# Reading an antibody interface on the toxin HicA, one variant at a time

The target is HicA, a toxin from Sphingomonadales, and the binder is an antibody Fv made of a VH and a VL chain.

Target sequence: MTKIGKLYASVLTNPGGTLNFRDFERLVLAAGFVLMRIRGSHRAYRHAAADRLLVIQPRGKEAKPYQVREFLDMIEEYQLTVED

Starting design: VH: QVQLLESGAVLARPGTSVKISCKASGFTLTNYFIHWVKQRPGQGLEWIGGNYARAGVTMYDPKFQGRVTITADTSTSTVFMELSSLRSEDTAVYYCARQLTLRFRYWGQGTLVTVSS VL: DIQMTQSPSSLSASVGDRVTITCKASQDISKWVSWYQQKPEKAPKSLIYYANNLADGVPSRFSGSGSGTDYTLTISSLQPEDFATYYCLQDYKTPFTFGGGTKVEIK

Here is the predicted structure of the unmutated complex.
Amino acid sequence: MTKIGKLYASVLTNPGGTLNFRDFERLVLAAGFVLMRIRGSHRAYRHAAADRLLVIQPRGKEAKPYQVREFLDMIEEYQLTVED
Amino acid sequence: QVQLLESGAVLARPGTSVKISCKASGFTLTNYFIHWVKQRPGQGLEWIGGNYARAGVTMYDPKFQGRVTITADTSTSTVFMELSSLRSEDTAVYYCARQLTLRFRYWGQGTLVTVSS
Amino acid sequence: DIQMTQSPSSLSASVGDRVTITCKASQDISKWVSWYQQKPEKAPKSLIYYANNLADGVPSRFSGSGSGTDYTLTISSLQPEDFATYYCLQDYKTPFTFGGGTKVEIK
Repeated sequence: MTKIGKLYASVLTNPGGTLNFRDFERLVLAAGFVLMRIRGSHRAYRHAAADRLLVIQPRGKEAKPYQVREFLDMIEEYQLTVED
Repeated sequence: QVQLLESGAVLARPGTSVKISCKASGFTLTNYFIHWVKQRPGQGLEWIGGNYARAGVTMYDPKFQGRVTITADTSTSTVFMELSSLRSEDTAVYYCARQLTLRFRYWGQGTLVTVSS
Repeated sequence: DIQMTQSPSSLSASVGDRVTITCKASQDISKWVSWYQQKPEKAPKSLIYYANNLADGVPSRFSGSGSGTDYTLTISSLQPEDFATYYCLQDYKTPFTFGGGTKVEIK
């Protein structure tokens, strides 16, 4: 299993690269988001410091690039921390 | 208040090494990439490399690979850049910059390194 | 490596003018471009990220646009404090690369 910190660093330095959806969810959880509900393929996540949800879904086995970008934007906006 | 404070200007001779520092305050160093950016006098910006201390990840532009070493000391919240085998074209201001995710939001004041020919 | 070709290298404009600066990437960078302002003897300042997002505290006269390989920074009505050098940066993949810069001078 890839260490979560190294996975995060790879996303930060190559955000245009391919990211497996399970790995994306591991990052979302490591950033302190909590899964609220699943509707079909959509997964809605909440964070205690944030006033909006992060809603993600896979594209096949991959994360959608614009959802990864939205996740990174929420980290920046709410000054979230990714914990190992 | 977020701050990156760089070490003072350096005058060095060709063929020697220089090590400059970037001290972080107002944030936890391990949560961020710290990047180094070179700017020669009157010239543009050039990315050197970066460090993500939480995971021990360091990356370099291949143009600097082998001459640059970027390290972090989390106990003092300080990132270092060491440049070896100095040449006249290494005369520049060296900035450190903090990336949380999408941009280099905070920058140090820059360290002038002068290599006398 | 991704090359960022920025143009023009310099320009002179009057207060109130619309200023357009362009960056062309050597490959598709999917909007992973940011723009920085640098005044003499100062560190760069973040203006725009992810092609069109305005950084906090940046006046609304600044805007970014583009997709694929072609990106633009626009100043809708140039002000005296906008005298500076502007840089694009591709942050799509390492090594990160800056454009060559555009020096904006007030007439």

Residues are numbered sequentially along each chain as shown. Every structure here is modelled and every change in binding is computed, not measured, so whether any of these designs really binds is unknown.

## 1. VH p.Arg103Met and p.Arg105Leu

The first variant replaces two arginines in CDR-H3 of the starting design with uncharged side chains. Together, these mutations are expected to leave affinity about where it was, so the starting design remains the best design so far. In the starting model, VH Arg103 forms a salt bridge with the target's Glu76, while VH Arg105 only grazes Glu76 and Gln79. Met103 still packs on Glu76, but Leu105 has no steady contact with the target. The packing that methionine keeps may partly offset the lost charge pairing.

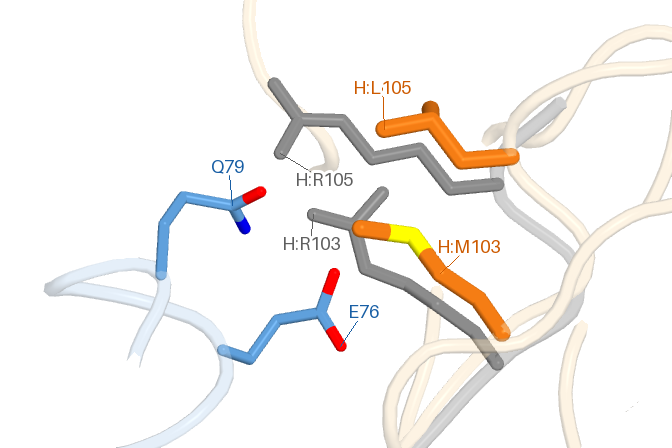
VH p.Arg103Met and p.Arg105Leu beside the target's Glu76 and Gln79, with the old side chains in gray, the new ones in orange and the target in blue. Each close-up shows one of several predicted models, with close polar atoms joined by dashes; the discussion ignores those that don't recur across predictions.

## 2. VH p.Leu100Gly and VL p.Trp32Tyr

This variant removes a side chain in CDR-H3 and exchanges one aromatic residue for another in CDR-L1. The pair is expected to enhance affinity, and both mutations are carried forward. VH Leu100 packs on the target's Ile75, Glu76 and Gln79, whereas Gly100 makes only light contact with Tyr8, Leu12 and Glu76. VL Tyr32 keeps the tryptophan's packing on Pro15 and Arg69. Elsewhere, the side chain of VH Arg105 now hydrogen-bonds to the backbone of Glu76 and packs on Gln79, and VL Asn53 hydrogen-bonds to Asp73. Losing the bulk of leucine may let CDR-H3 settle into these polar contacts, though the two mutations are not tested apart.

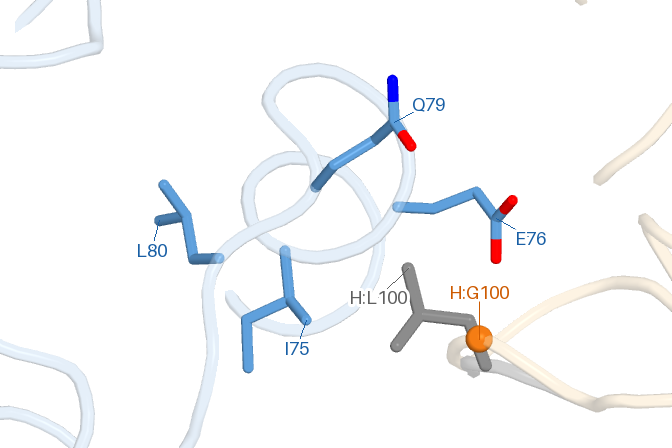
VH p.Leu100Gly beside the target's Ile75, Glu76, Gln79 and Leu80.

## 3. VH p.Tyr52Phe and p.Leu102Ala

Here a CDR-H2 tyrosine loses its hydroxyl group and a CDR-H3 leucine is cut back to alanine. The double variant is expected to reduce affinity severely, and neither mutation is kept. In the best design so far, VH Tyr52 packs on the target's Gly5, Tyr8 and Ala9. VH Leu102 packs on Leu72, Asp73 and Glu76, and its backbone hydrogen-bonds to Glu76. The variant gives no reliable binding pose, so its own contacts cannot be read. Alanine offers less greasy surface to Leu72, which is a plausible part of the loss, but the share of each mutation is unknown.

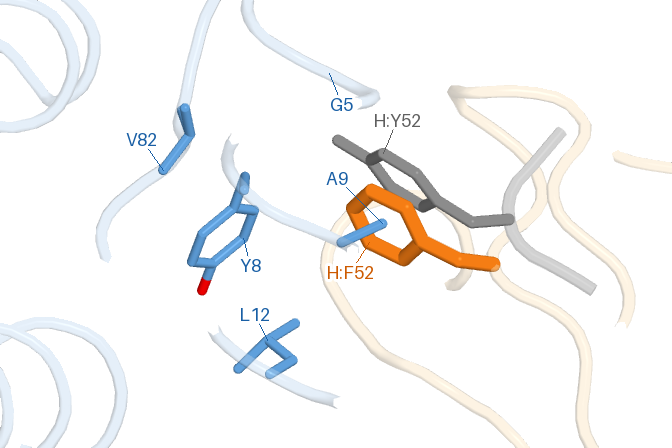
VH p.Tyr52Phe beside the target's Gly5, Tyr8, Ala9, Leu12 and Val82.

## 4. VH p.Ala55Trp

A single mutation puts the largest natural side chain in place of a small one in CDR-H2. It is expected to reduce affinity by a large margin, and Ala55 stays. Alanine packs on the target's Gly5 and Lys6, in its first helix. Trp55 still packs on Gly5 and reaches Asp84, but it gives up Lys6, and neighbouring VH Tyr52 loses its own packing on Gly5. The likely reason is size: tryptophan appears too bulky for the space alanine occupies.

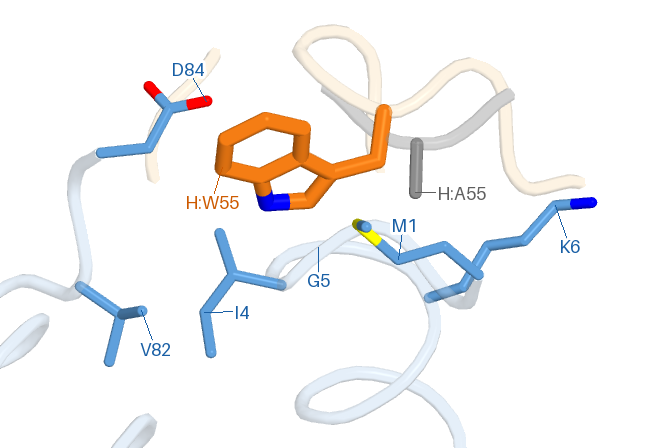
VH p.Ala55Trp beside the target's Met1, Ile4, Gly5, Lys6, Val82 and Asp84.

## 5. VH p.Tyr106Phe and VL p.Tyr32Arg

This variant trims a hydroxyl group at the end of CDR-H3 and places a positive charge in CDR-L1. It is expected to reduce affinity, and the best design so far is unchanged. VH Tyr106 only brushes the target's Gln79, and Phe106 makes no steady contact. VL Arg32 keeps Pro15 but loses Arg69, where like charges would tend to repel. Also gone are the hydrogen bond from VH Arg105 to the backbone of Glu76 and the backbone-to-backbone bond between VL Thr94 and Thr13. The contacts point towards position 32, without proving it.

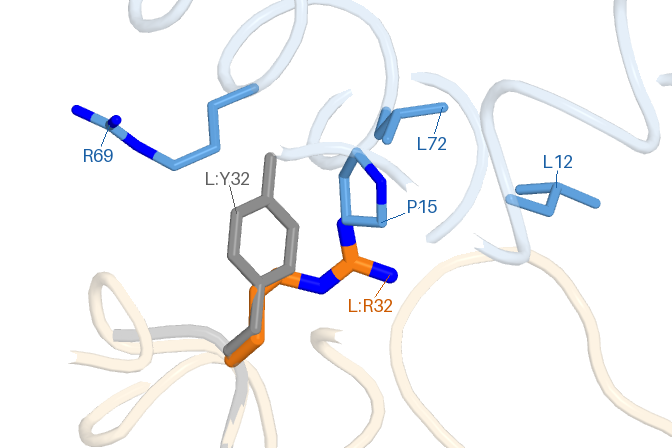
VL p.Tyr32Arg beside the target's Leu12, Pro15, Arg69 and Leu72.

## 6. VH p.Arg103Ile and p.Arg105Lys

The two CDR-H3 arginines change again, one to a greasy branched residue and the other to lysine, which keeps the positive charge. Affinity is expected to fall drastically, and both arginines are retained. Before the change, VH Arg103 packs on the target's Glu76 and forms a salt bridge with it, while VH Arg105 hydrogen-bonds to the backbone of Glu76 and packs on Gln79. The model finds no dependable pose for the variant. Isoleucine cannot pair with an acidic residue, which may contribute, but the two changes remain entangled.

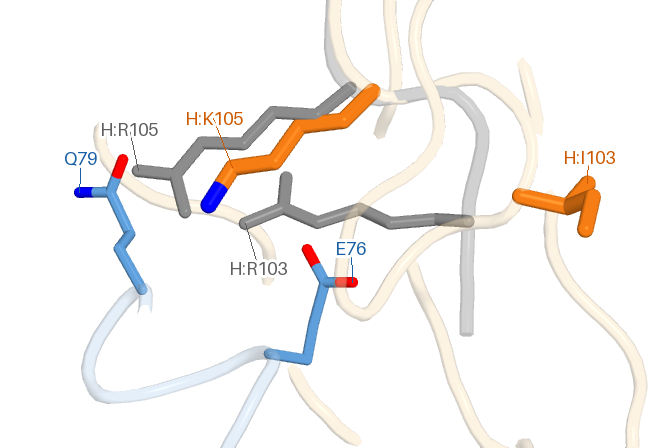
VH p.Arg105Lys and p.Arg103Ile, laid onto the earlier design's pose, beside the target's Glu76 and Gln79.

## 7. VH p.Arg105Phe

Now position 105 changes alone, from a charged residue to an aromatic one. The mutation is expected to reduce affinity and is not adopted. Phe105 barely meets the target's Glu76, and the arginine's hydrogen bond and its packing on Gln79 are lost. VH Gln99 gains a hydrogen bond to the backbone of Leu12, but VH Leu102 no longer packs on Leu72 or Asp73, and VL Tyr32 leaves Arg69. A bulky aromatic ring probably fits poorly in these polar surroundings.

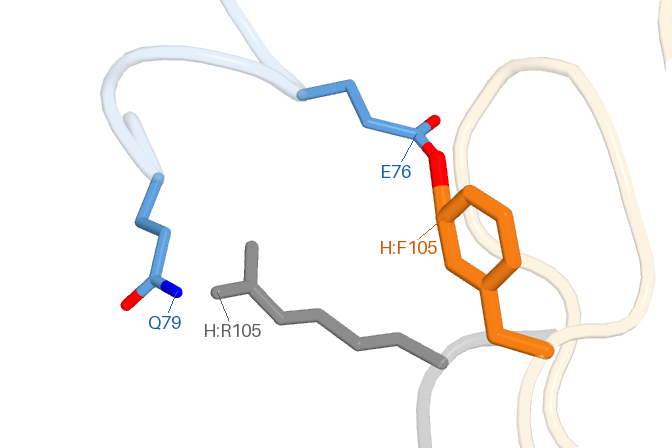
VH p.Arg105Phe beside the target's Glu76 and Gln79.

## 8. VL p.Tyr32Leu and p.Phe96Ile

Two light-chain aromatics, one in CDR-L1 and one in CDR-L3, become aliphatic. This variant is expected to reduce affinity sharply, and both aromatics stay. VL Tyr32 packs on the target's Pro15 and Arg69, and VL Phe96 packs on Thr13. With both replaced, no trustworthy pose emerges. The flat faces of the rings may matter for this packing, but the pair cannot show which ring matters more.

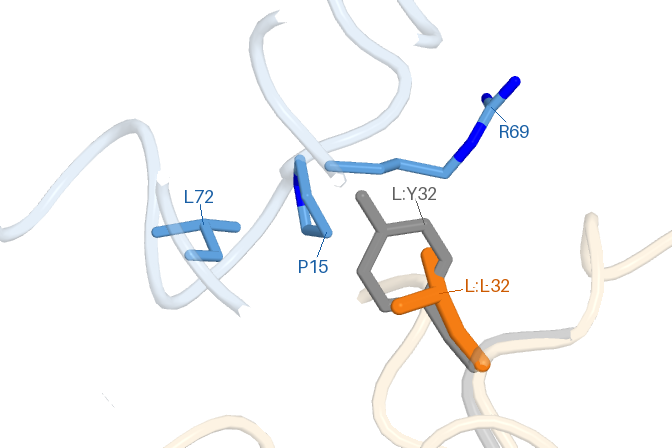
VL p.Tyr32Leu, laid onto the earlier design's pose, beside the target's Pro15, Arg69 and Leu72.

## 9. VH p.Arg103Glu and p.Tyr106Phe

In CDR-H3, position 103 switches from positive to negative while position 106 loses a hydroxyl group. The result is expected to be a large reduction in affinity, and the best design so far stands. Arg103 pairs with the target's Glu76; a glutamate there would set like charge against like. That is the likeliest source of trouble, since VH Tyr106 only skims Gln79. Still, the variant yields no confident pose, and the mutations arrive together.

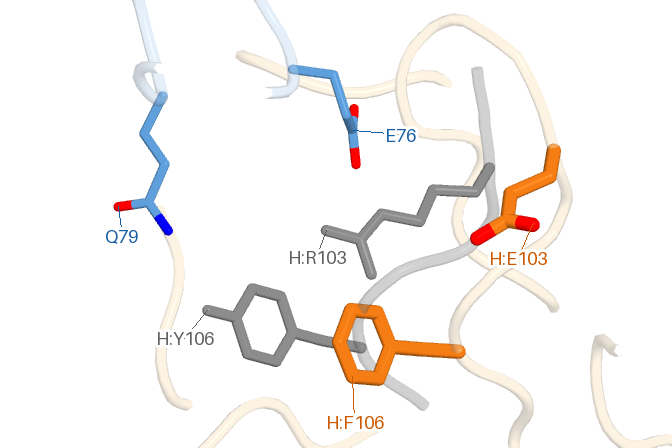
VH p.Arg103Glu and p.Tyr106Phe beside the target's Glu76 and Gln79.

## 10. VH p.Arg103Ile and VL p.Tyr32Trp

This variant pairs isoleucine at CDR-H3 position 103 with a return to the starting tryptophan at CDR-L1 position 32. It is expected to reduce affinity greatly, and neither mutation is carried forward. The model does not settle on a pose. Trp32 packs on the target's Pro15 and Arg69 in the starting design, so tryptophan is not inherently incompatible with this site. Losing the charge that faces Glu76 is the more plausible problem, although the pairing leaves this open.

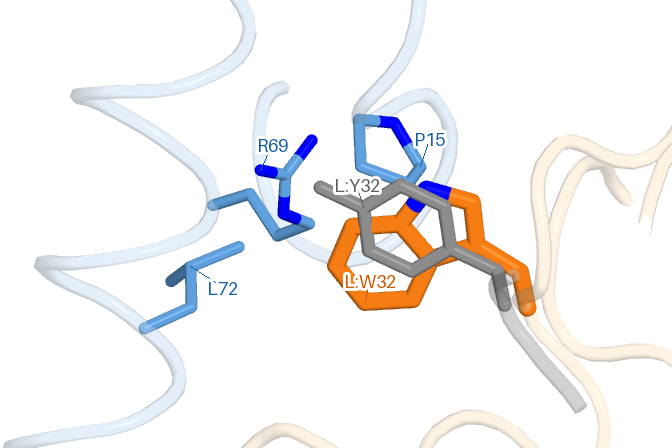
VL p.Tyr32Trp beside the target's Pro15, Arg69 and Leu72.

## 11. VH p.Phe33Thr and p.Gln99Tyr

A CDR-H1 phenylalanine becomes a small polar residue, and a CDR-H3 glutamine becomes a large aromatic one. Affinity is expected to drop steeply, and both original residues remain. VH Phe33 packs on the target's Ala9, Leu12 and Thr13, whereas VH Gln99 only just reaches Leu12. No reliable pose is found for the variant. Threonine has much less greasy surface to offer Ala9 and Leu12, which may explain much of the loss, but added bulk at position 99 could also contribute.

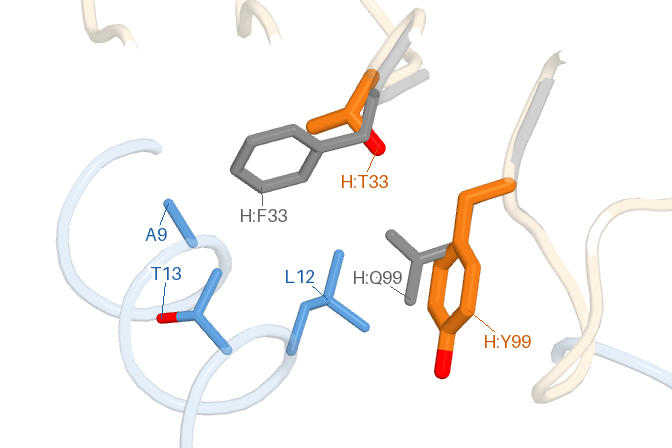
VH p.Phe33Thr and p.Gln99Tyr, laid onto the earlier design's pose, beside the target's Ala9, Leu12 and Thr13.

## 12. VH p.Tyr32Thr and p.Arg103Ser

Two heavy-chain side chains shrink, a tyrosine in CDR-H1 and the arginine at CDR-H3 position 103. The variant is expected to reduce affinity by a wide margin, and it is set aside. VH Tyr32 lightly touches the target's Gln79, Leu80 and Thr81, while Arg103 both packs on and pairs with Glu76. Serine is too short and uncharged to replace that arginine, a reasonable partial explanation. The binding pose is again uncertain, and the two effects cannot be separated.

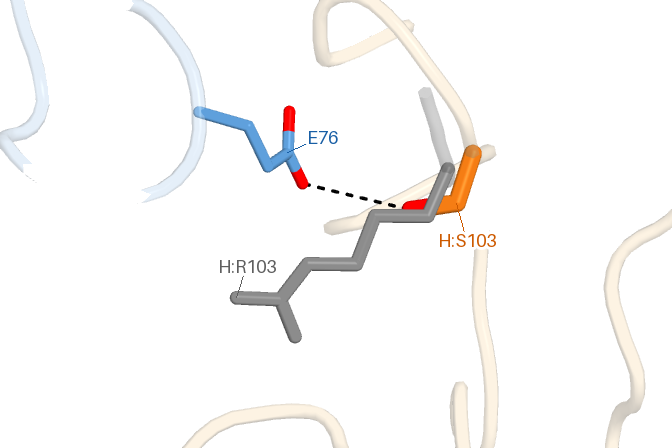
VH p.Arg103Ser beside the target's Glu76.

## 13. VL p.Tyr92Asn

One CDR-L3 tyrosine gives way to a smaller, polar asparagine. This mutation is expected to enhance affinity, and it joins the best design so far. VL Tyr92 packs on the target's Gly16, in the loop after the first helix. Asn92 instead makes light contact with Thr13, Asn14, Pro15 and Gly16. A compact polar side chain may suit this small, partly polar surface better than a large ring, though such light contacts do not fully account for the gain.

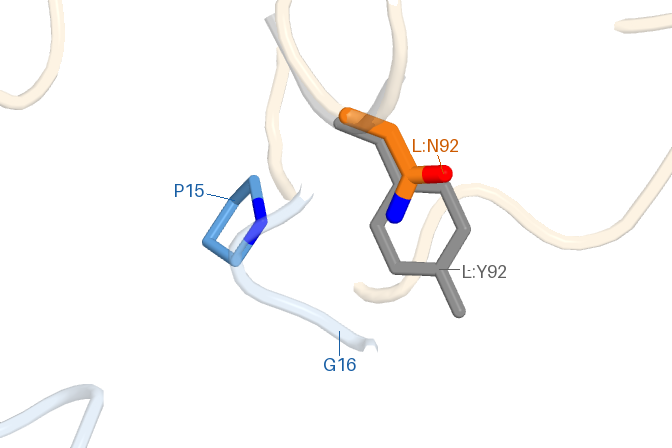
VL p.Tyr92Asn beside the target's Pro15 and Gly16.

## 14. VH p.Arg105Ser

Position 105 in CDR-H3 is tested alone once more, this time with a small polar residue. Affinity is expected to stay roughly level, so the mutation is not carried forward. Arg105 hydrogen-bonds to the backbone of the target's Glu76, forms a salt bridge with its side chain and packs on Gln79; Ser105 scarcely touches Glu76. VL Tyr49 and Asn53 also lose their contacts with Glu76 and Asp73. In return, VH Arg54 forms a salt bridge with Asp84 and VL Tyr32 packs on Gly16. These gains may offset the losses.

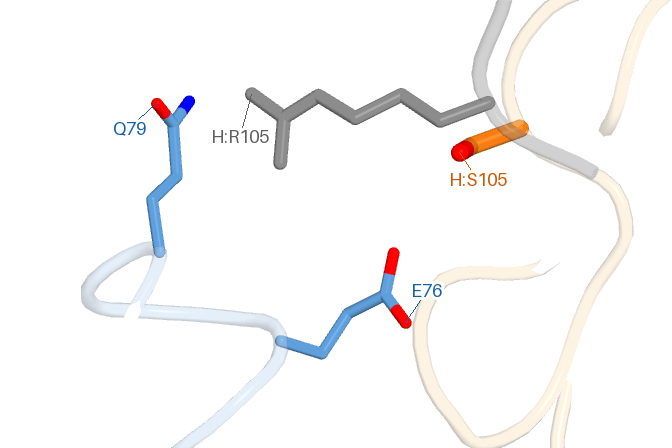
VH p.Arg105Ser beside the target's Glu76 and Gln79.

## 15. VH p.Ala55Leu

CDR-H2 position 55 receives a medium-sized greasy side chain. The lone mutation is expected to reduce affinity severely, and Ala55 is kept. Alanine packs closely on the target's Gly5 and Lys6; with leucine, the model offers no confident pose. Size is again the simplest explanation, as leucine is smaller than tryptophan but still much larger than alanine.

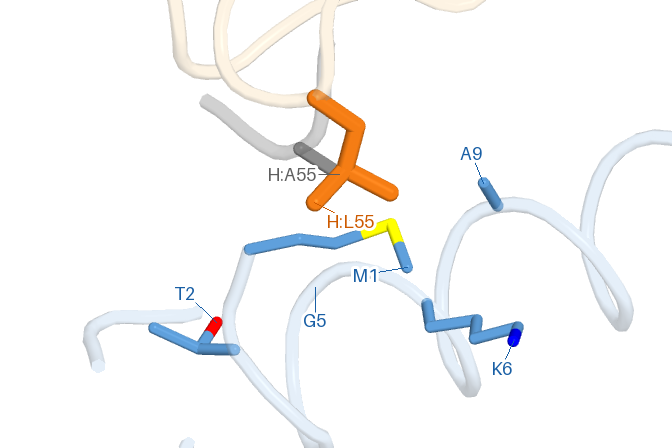
VH p.Ala55Leu beside the target's Met1, Thr2, Gly5, Lys6 and Ala9.

## 16. VH p.Asn31Asp and VL p.Asn92Tyr

This variant adds a negative charge in CDR-H1 and restores tyrosine at CDR-L3 position 92. Together the mutations are expected to reduce affinity, and neither is kept. VH Asp31 still packs on the target's Thr81 but lies close to Glu83, which carries the same charge. VL Tyr92 returns to packing on Gly16. VL Tyr32 gains Leu72, while VL Lys93 loses Asn14. Like-charge repulsion and the return of the bulky ring are both possible causes.

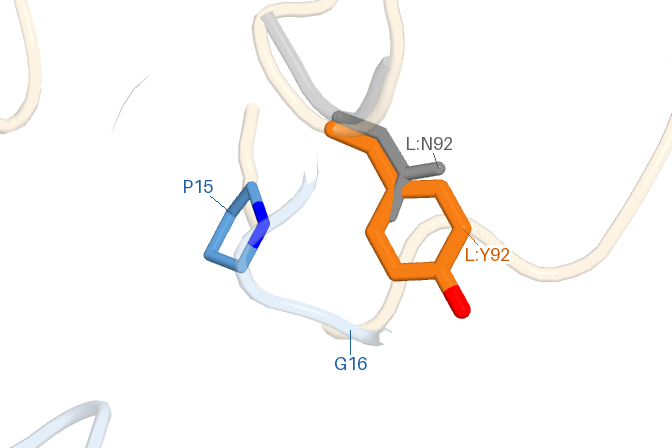
VL p.Asn92Tyr beside the target's Pro15 and Gly16.

## 17. VH p.Asn31Asp and VL p.Asp91Lys

The CDR-H1 aspartate is tried again, now with a CDR-L3 residue switched from negative to positive. The pair is expected to enhance affinity, and both mutations enter the best design so far. VH Asp31 keeps its packing on the target's Thr81, and VL Lys91 touches Leu12 and Pro15 only lightly. The clearer gains lie elsewhere: VH Arg98 hydrogen-bonds to Gln79, VL Tyr32 packs on Leu72 and VL Tyr50 packs on Asp73. Exchanging a negative charge for a positive one may suit a target surface rich in acidic residues, but the direct contacts do not settle the cause.

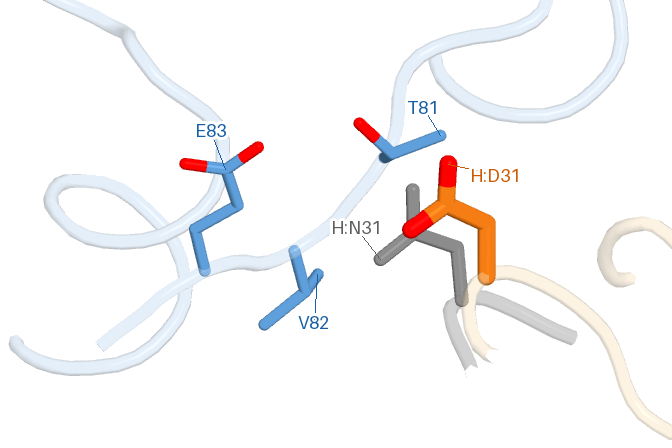
VH p.Asn31Asp beside the target's Thr81, Val82 and Glu83.

## 18. VH p.Leu102Arg

A greasy CDR-H3 residue becomes a long, charged one. The mutation is expected to reduce affinity drastically, and Leu102 stays. Arg102 does find partners: a salt bridge with the target's Asp73, a hydrogen bond to the backbone of Arg69 and packing on Glu76. Yet it loses leucine's packing on Leu72 and the backbone hydrogen bond to Glu76. Nearby, VH Arg98, Arg103 and Arg105 each lose a contact too. New polar contacts probably cannot make up for the lost greasy packing and the disturbed loop.

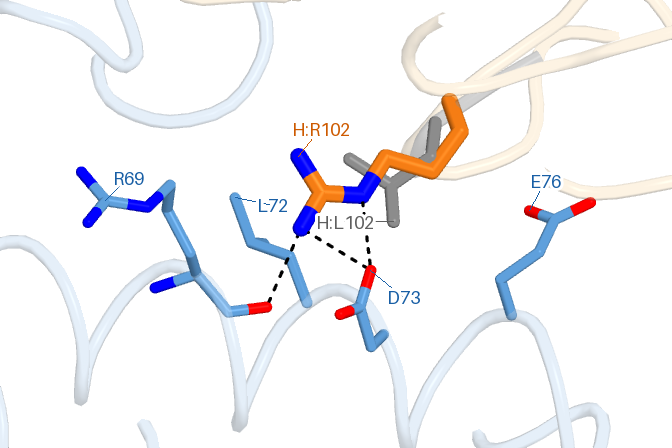
VH p.Leu102Arg beside the target's Arg69, Leu72, Asp73 and Glu76.

## The final design

The overall best is the variant from section 17. It carries VH p.Asn31Asp and p.Leu100Gly with VL p.Trp32Tyr, p.Asp91Lys and p.Tyr92Asn, and its predicted affinity is far better than that of the starting design.

Final design: VH: QVQLLESGAVLARPGTSVKISCKASGFTLTDYFIHWVKQRPGQGLEWIGGNYARAGVTMYDPKFQGRVTITADTSTSTVFMELSSLRSEDTAVYYCARQGTLRFRYWGQGTLVTVSS VL: DIQMTQSPSSLSASVGDRVTITCKASQDISKYVSWYQQKPEKAPKSLIYYANNLADGVPSRFSGSGSGTDYTLTISSLQPEDFATYYCLQKNKTPFTFGGGTKVEIK

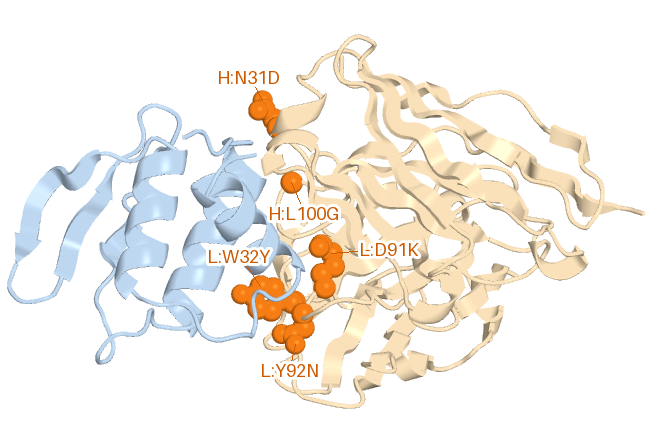
The whole final complex, with the target in pale blue, the binder in pale orange and the side chains that differ from the start as orange spheres.

## What HicA wants from a binder

The predictions favor a heavy chain that lies closely against the target's first helix. VH position 55 should stay small, since leucine and tryptophan, each tested alone, both bring large predicted losses. VH Phe33 supplies greasy packing on Ala9, Leu12 and Thr13, and its only replacement, threonine, fails in a pair.

In CDR-H3, the predictions favor leucine at 102, facing Leu72; arginine fails there alone, and alanine fails in a pair. Arginine is the safest choice at 103, opposite Glu76. Isoleucine, glutamate and serine all accompany large losses, always beside another mutation, though methionine is tolerated in the starting design alongside Leu105. Position 105 is more forgiving: serine holds level, but phenylalanine is best avoided. Glycine at 100 belongs to an improved pair, so its own value is unproven.

On the light chain, position 32 favors an aromatic residue near Pro15, Arg69 and Leu72. Tyrosine is the best supported, while arginine and leucine accompany losses in pairs. Position 92 favors small, polar asparagine over tyrosine. Lysine at 91 and aspartate at VH 31 improve the prediction together, but their separate effects are unknown, and that aspartate also appears in a weaker pair. Above all, the predictions warn against bulk where the fit is close, negative charge facing Glu76, and trading the greasy contact at Leu72 for a charged one.